The target is L-ectoine synthase from the Burkholderia cepacia complex.

Target sequence: MFVRSLSDVEKTEYFVEWGAGTSHRLLTERDGFGYTICHTVVRAGTESLLQYQNHLEACYCIAGYGEVEDANGNVYPIRPGDMYALDQHDLHYLRGGKDTDLVLVSVFNPPLRGTERHKLDGASGSAY

Starting nanobody, numbered sequentially rather than by an antibody scheme: EVQLVESGGGLVQAGGSLRLSCVASGIIVDKTALAWYRQPPGNERDWVATIHRRMSLYADSVKGRFTVSRDNAKNTLYLQMNSLEPEDTATYYCWDYKRDIWGQGTLVTVSS

Computed backbone of the complex, before any changes:
């Protein structure tokens, strides 16, 4: 049994920042649980193209507002208490709110190593 | 009926460059999620790059060397491959994400 806080993670390589947000990888592959838990912030006014080809992901919104768009162009608003899941390794856009950061608990299986970095340079998205 | 036709493959020396083309019909390339895959000899198909609307994704093995783009007037997807290595030798395929439709492939051989 252990407890790990965001401030603990911020001192390590398991805290990753990019132009569109932050990721605190609270539980990673080295912990041996078979899944990862992240605290994810998607900054207001941002969007990212994402596809996790080696992981299934589910995200639960704990604060703020945003939206997710699937490859067919369907847009789903995401509010606190909403969950979305990428059960087909789905190509998607993820957006923070117009004026509000979107805050998610993100769960991956199999787990992330925890050091993967997003590099978003306008035209490039992220994939693992 | 949707069709994807790849071209531009060939033999190139290591360190060289090639541009592959995928001409699409039955879809509009700037409104469709499209990808490049490659199949090395005797191996499974590997993902290379995806483009959807304003953004692109790249496999780590090609990031910084390969660029995916579109020409909407020609309804064509491109893969610009720079700094080619022998490990890039493969048949390259264009793929429609939504419809799960593949092109015929174009062979790229990178010699040392």
């Amino acid at each position: 049994m252990f407890v790990r806080s965001l401030s603990d993670v911020e001192k390590t390589e398991y805290f990753v920042e990019w132009g569109a947000g932050t990721s605190h990888r609270l539980l990673t592959e080295r912990d041996g649980f078979g899944y990862t838990i992240c605290h994810t912030v998607v900054r207001a006014g941002t969007e990212s193209l994402l596809q996790y080809q080696n992981h299934l992901e589910a995200c639960y919104c704990i604060a703020g507002y945003g939206e997710v768009e699937d490859a067919n162009g369907n847009v789903y608003p995401i509010r606190p208490g909403d969950m979305y899941a990428l059960d087909q390794h789905d190509l998607h856009y993820l957006r923070g709110g117009k004026d509000t950061d979107l805050v998610l608990v993100s769960v991956f299986n199999p787990p992330l190593r925890g050091t993967e970095r997003h590099k978003l340079d306008g035209a490039s998205g992220s994939a693992y | 009926e949707v069709q994807l036709v790849e071209s531009g493959g060939g033999l190139v020396q290591a360190g060289g460059s090639l541009r592959l083309s995928c001409v699409a019909s039955g879809i509009i390339v700037d409104k469709t999620a499209l990808a490049w895959y490659r199949q090395p000899p005797g191996n499974e198909r590997d993902w290379v790059a995806t483009i959807h609307r304003r953004m692109s994704l790249y496999a780590d093995s090609v990031k910084g060397r390969f660029t995916v783009s579109r020409d909407n007037a020609k309804n064509t997807l491109y893969l610009q491959m720079n700094s080619l290595e022998p490990e890039d030798t493969a048949t390259y395929y264009c793929w429609d994400y939504k419809r799960d439709i593949w092109g015929q492939g174009t062979l790229v051989t990178v010699s040392s």

Nothing here is measured experimentally; all structures and binding effects are computational predictions.

## K98N in CDR3

What is the predicted verdict on K98N? Beneficial. The binder's K98 only rests against the target's N72, in a loop. Asparagine hydrogen-bonds to N72 and to the backbone of the neighboring A71, and also packs against A71. A short amide that can both donate and accept hydrogen bonds seems to suit this loop better than a long, flexible lysine. The mutant becomes the working design.

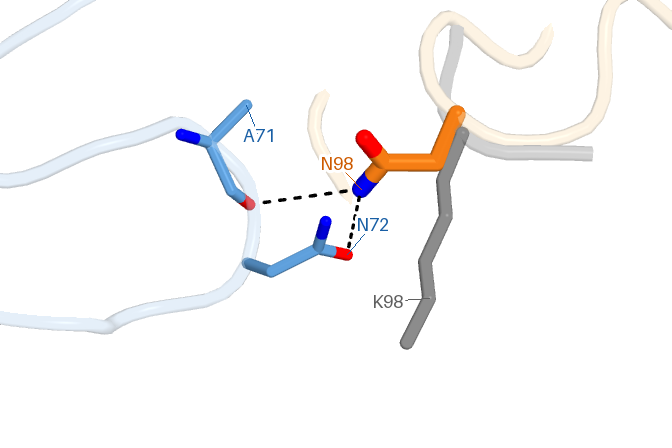
K98N beside the target's A71 and N72, with the old side chain gray, the new one orange and target residues blue. The close-ups each come from a single predicted structure, whose polar contacts are dashed; some don't hold up in repeat predictions, and the text doesn't count them.

## H52T in CDR2

In the computational model, does H52T tighten or loosen the complex? It loosens it greatly. The binder's H52 lies against the target's L49, L91 and Y93, and its backbone hydrogen-bonds to Y93. With threonine, the model finds no reliable binding arrangement. A small, branched side chain probably cannot cover this hydrophobic patch as a flat ring does.

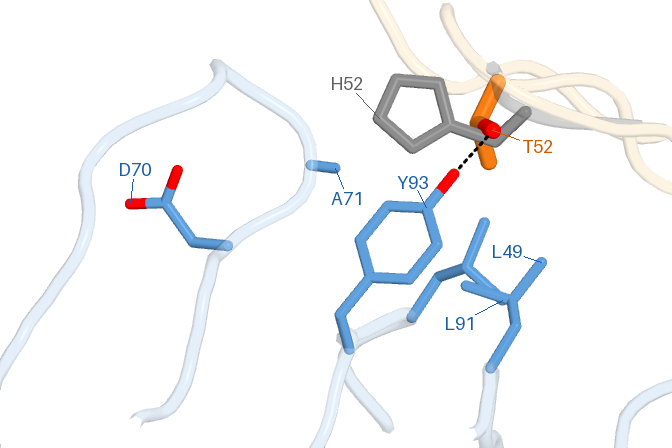
H52T with the target's L49, L91 and Y93.

## L57Q in CDR2

Is any binding benefit expected from L57Q? None; it is a major liability. In the working design, the binder's L57 touches the target's L49, one leucine against another. Glutamine puts a polar amide at that nonpolar contact, a likely mismatch, and the nanobody can no longer be placed with confidence.

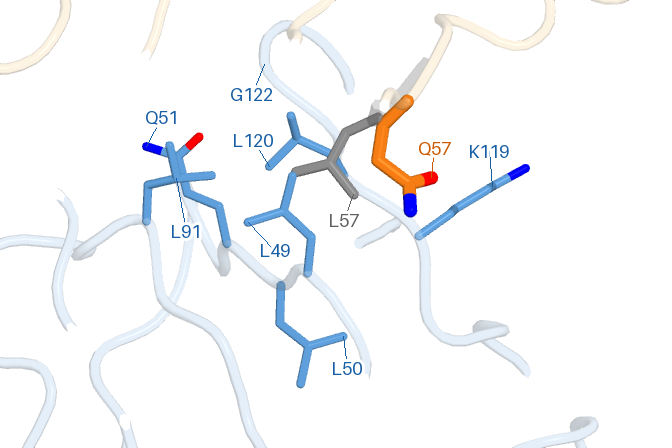
L57Q near the target's L49, L50 and Q51.

## Y97Q in CDR3

What verdict does the model give Y97Q? Strongly detrimental. The binder's Y97 packs against the target's A71 and L91 and hydrogen-bonds to the L91 backbone. Glutamine can form hydrogen bonds too, but lacks tyrosine's reach and broad aromatic face. That may be why the mutant yields no dependable complex.

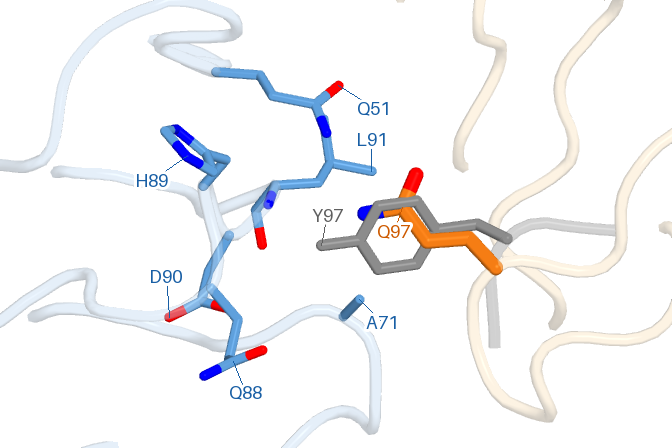
Y97Q with the target's A71, D90 and L91.

## S56Y in CDR2

Does S56Y tighten or loosen the modelled complex? It loosens it. The binder's S56 only grazes the target's L49, whereas tyrosine leans on A123, so the new contact does not explain the decline. In the starting design, the backbone of S56 pairs with the target's A123 and G125, and a bulky ring may make that close approach harder.

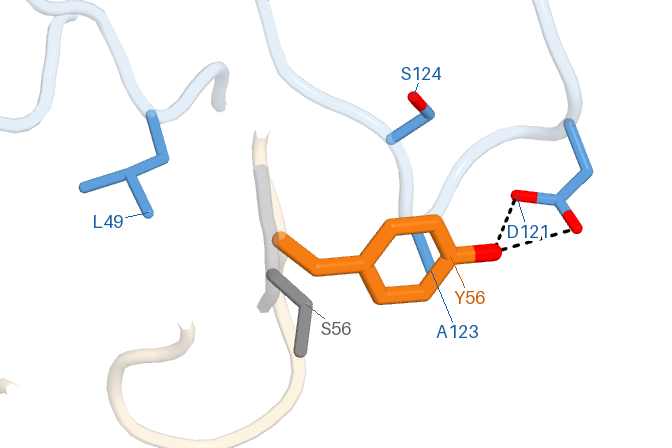
S56Y near the target's L49, A123 and S124.

## L57S in CDR2

Does the prediction show any benefit from L57S? No, it shows a heavy cost. Serine removes most of the hydrocarbon that the binder's L57 presents to the target's L49 and offers a hydroxyl instead. No convincing binding mode emerges, plausibly because the side chain is both too short and too polar.

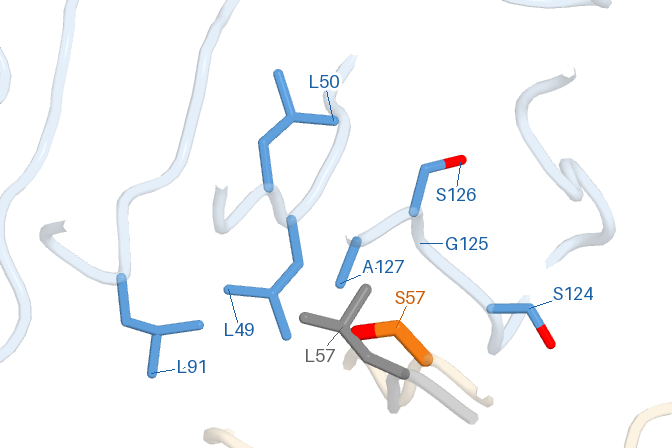
L57S with the target's L49 and G125 through A127.

## L57Y in CDR2

And the computed verdict on L57Y? Highly detrimental. Tyrosine has plenty of surface to offer the target's L49 in place of leucine, yet the nanobody's position becomes uncertain. The site may have too little room for a rigid ring, or no partner for its hydroxyl.

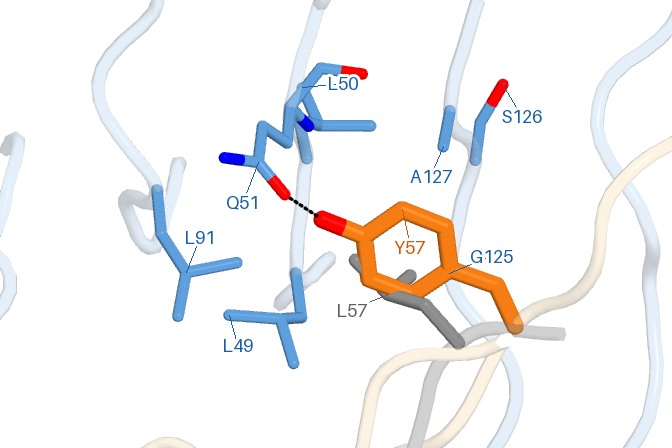
L57Y with the target's L49, Q51 and A127.

## L57V in CDR2

In the model, is the complex tighter or looser with L57V? Looser. Valine keeps leucine's contact with the target's L49 and also touches G125, S126 and A127, while the binder's T50 gains a hydrogen bond to the target's Q51. These additions do not account for the result. Staying aliphatic probably helps preserve a defined complex, but the shorter side chain, branched next to the backbone, may fit less well.

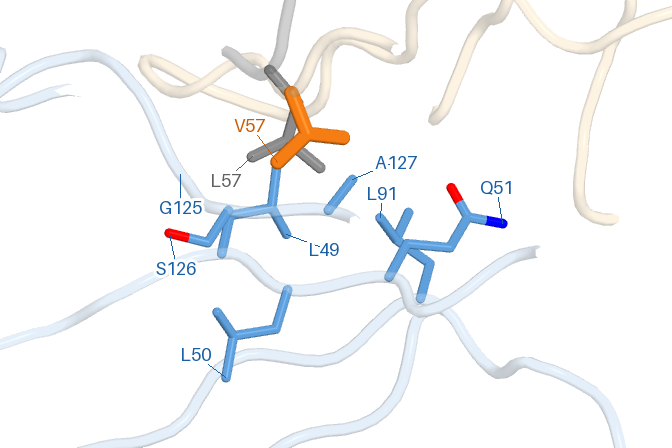
L57V among the target's L49, G125, S126 and A127.

## L57A in CDR2

Any predicted binding benefit from L57A? None, and the penalty is large. Alanine leaves only a methyl group where leucine meets the target's L49, and the model cannot settle on a complex. Because alanine adds neither bulk nor a polar group, the result suggests that leucine's nonpolar volume itself matters.

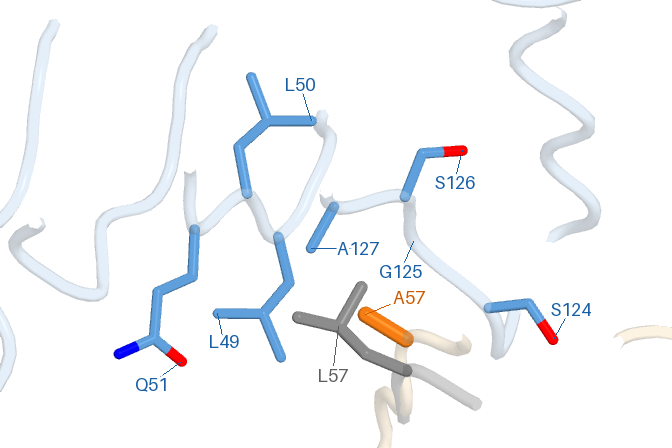
L57A near the target's L49, G125 and A127.

## R53K in CDR2

How does the model judge R53K? Beneficial. Like arginine, lysine at binder position 53 forms a salt bridge with the target's E69 and packs against Y93. Both K53 and the binder's R54 now lie near the target's positively charged R95, which would ordinarily be unfavorable, so the contacts leave the gain unexplained. Lysine's smaller charged tip may simply fit more easily. R53K joins K98N in the working design.

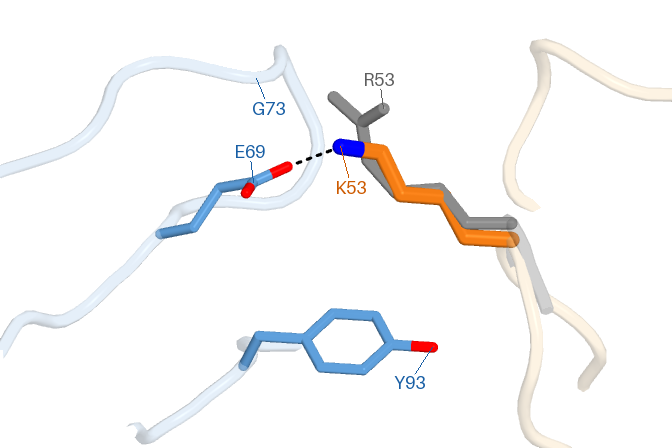
R53K with the target's E69, G73 and Y93.

## L57T in CDR2

Is L57T predicted to tighten or loosen the complex? It loosens it considerably. In the current working design, the binder's L57 contacts the target's L49, G125, S126 and A127. Threonine keeps only L49 and G125, and the binder's K53 is no longer close to the target's R95. Threonine resembles valine with a hydroxyl replacing a methyl, so short reach and added polarity probably both count against it.

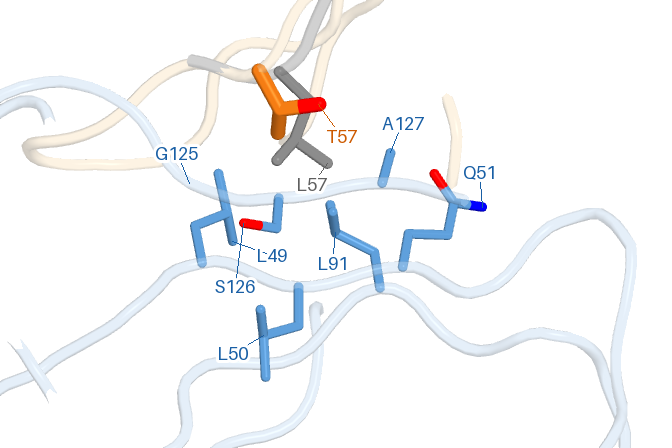
L57T with the target's L49, G125, S126 and A127.

## N98L in CDR3

Does N98L bring any computed benefit? No, it is a serious liability. Leucine touches the target's A71 and N72 but makes neither of asparagine's hydrogen bonds. Elsewhere, the binder's R54 loses its backbone hydrogen bond to the target's Y93, along with its proximity to R95. Since the two side chains are similar in size, the A71–N72 loop appears to reward hydrogen bonding more than packing alone.

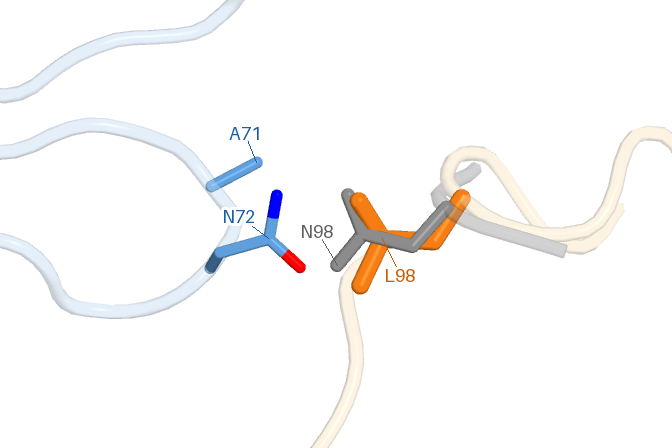
N98L beside the target's A71 and N72.

## H52V in CDR2

What is the modelled verdict on H52V? Very detrimental. Valine is hydrophobic, which might seem to suit the target's L49, L91 and Y93, but no trustworthy arrangement replaces the one histidine supports. Taken with H52T, this suggests that a short, branched side chain cannot span the patch, whether polar or not.

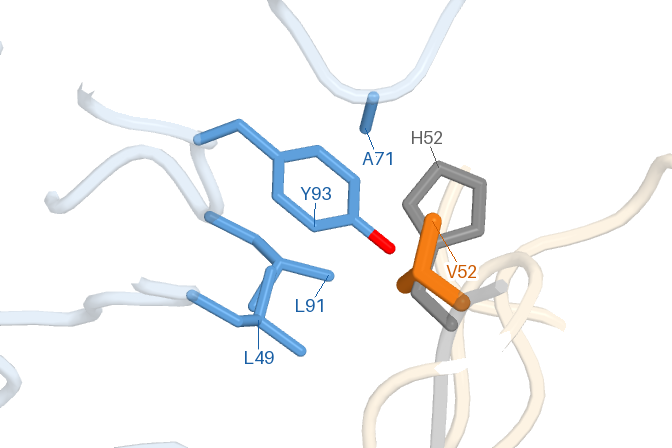
H52V with the target's L49, L91 and Y93.

## N98E in CDR3

Does the computed complex tighten or loosen with N98E? It loosens sharply. Asparagine hydrogen-bonds to the target's A71 backbone and N72, whereas glutamate leaves the binding geometry unresolved. Its side chain is longer, normally cannot donate a hydrogen bond, and brings negative charge toward a stretch of target containing E69 and D70. Any of these could contribute.

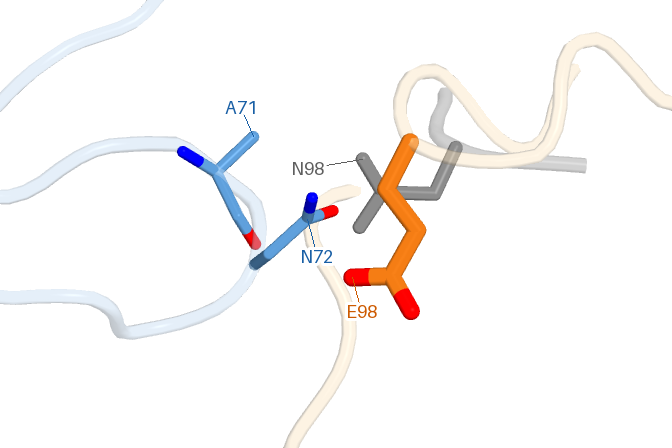
N98E beside the target's A71 and N72.

## M55T in CDR2

Is there a predicted benefit from M55T? None; it does substantial harm. The binder's M55 reaches the target's S48, L49, Y93, A123 and S124, and its backbone hydrogen-bonds to Y93. Threonine has a hydrogen bond to Y93 but packs only against L49. The neighboring binder residue R54 also loses its backbone bond to Y93 and its closeness to the target's R95. Methionine's long, flexible side chain seems to fill a space that threonine leaves largely empty.

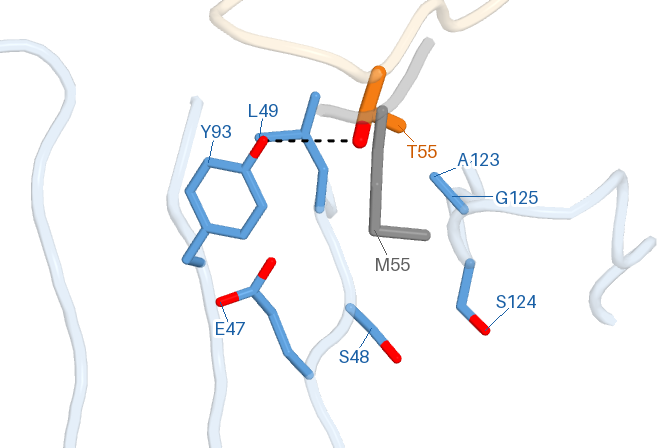
M55T among the target's S48, L49, Y93, A123 and S124.

## Y97P in CDR3

What verdict is predicted for Y97P? Severely detrimental. Proline gives up tyrosine's contacts with the target's A71 and L91, including the hydrogen bond, and makes no lasting contact of its own. The interface rearranges: the binder's A33 packs and pairs backbones with the target's A71, the binder's H52 hydrogen-bonds to the target's D70 backbone, and K53 no longer sits near the target's R95. These changes evidently do not compensate. As with Y97Q, losing the ring is a likely cause, and proline also constrains the backbone.

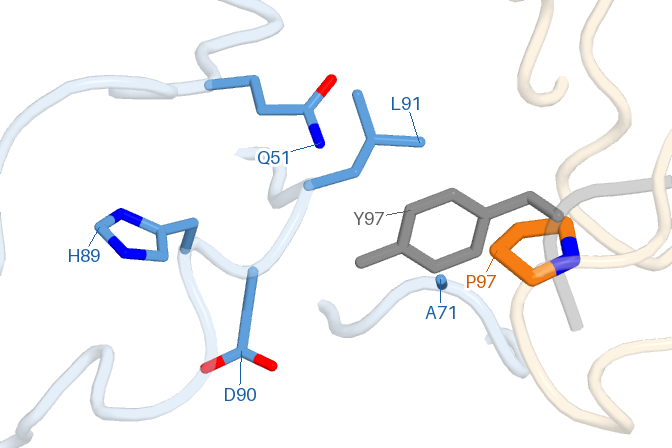
Y97P with the target's A71, D90 and L91.

## H52F in CDR2

In the computational model, does H52F tighten or loosen the complex? It tightens it. Phenylalanine retains histidine's contacts with the target's L49, L91 and Y93, keeps the backbone hydrogen bond to Y93, and additionally reaches A71. A larger, nonpolar ring probably covers this patch more fully, consistent with the poor showing of threonine and valine. The binder's K53 also ceases to lie near the target's R95, though that happens with the unfavorable L57T and Y97P too. H52F enters the working design.

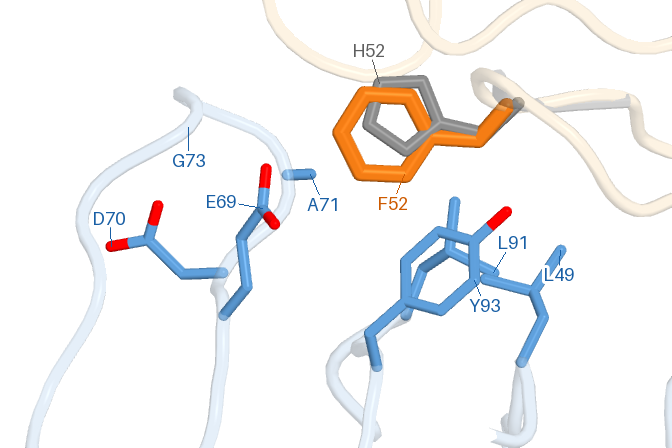
H52F among the target's L49, A71, L91 and Y93.

## A33M in CDR1

Can any binding benefit be expected from A33M? No, the predicted cost is steep. The binder's A33 just brushes the target's A71 and L91, and with methionine no credible complex is found. The binder's F52 and Y97 already contact both of those residues, so a long side chain may crowd an occupied space.

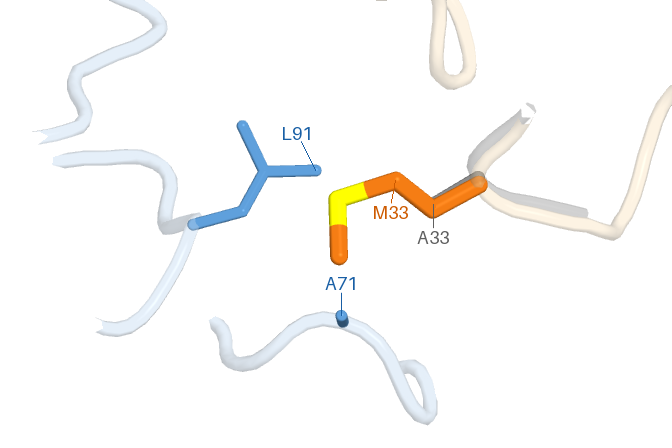
A33M laid onto the earlier design's pose, near the target's A71 and L91.

## The resulting design

Which design comes out best? The one combining H52F, R53K and K98N. It is predicted to bind far better than the starting nanobody, and its interface is modelled with confidence.

Final sequence: EVQLVESGGGLVQAGGSLRLSCVASGIIVDKTALAWYRQPPGNERDWVATIFKRMSLYADSVKGRFTVSRDNAKNTLYLQMNSLEPEDTATYYCWDYNRDIWGQGTLVTVSS

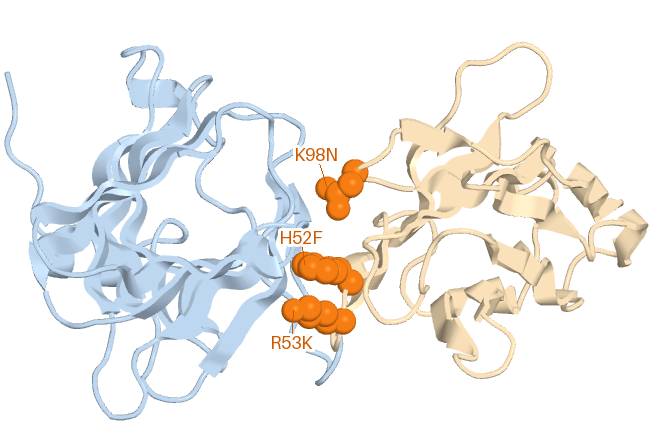
The whole final complex, with the target pale blue, the binder pale orange and side chains that differ from the start shown as orange spheres.

What does this target want from a binder? The predictions favor aromatic rings on its hydrophobic patch: phenylalanine at binder position 52 against the target's L49, A71, L91 and Y93, and tyrosine at 97 against A71 and L91. They favor a long, flexible methionine at 55, and leucine over every alternative tried at 57, where it meets the target's L49 and G125 through A127.

Among polar contacts, the model prefers asparagine at binder position 98, hydrogen-bonding to the target's A71 and N72, and lysine over arginine at 53, opposite the target's E69. The binder's R54 forms a salt bridge with the target's E47, while its T50 and framework W47 touch the target's L91 and A127, respectively; these positions are untested.

The predictions argue against short, branched side chains at binder positions 52 and 55, smaller, polar or aromatic replacements at 57, loss of the ring at 97, and leucine or glutamate at 98. They also favor keeping A33 and S56 small, although each has been compared with only one bulkier alternative.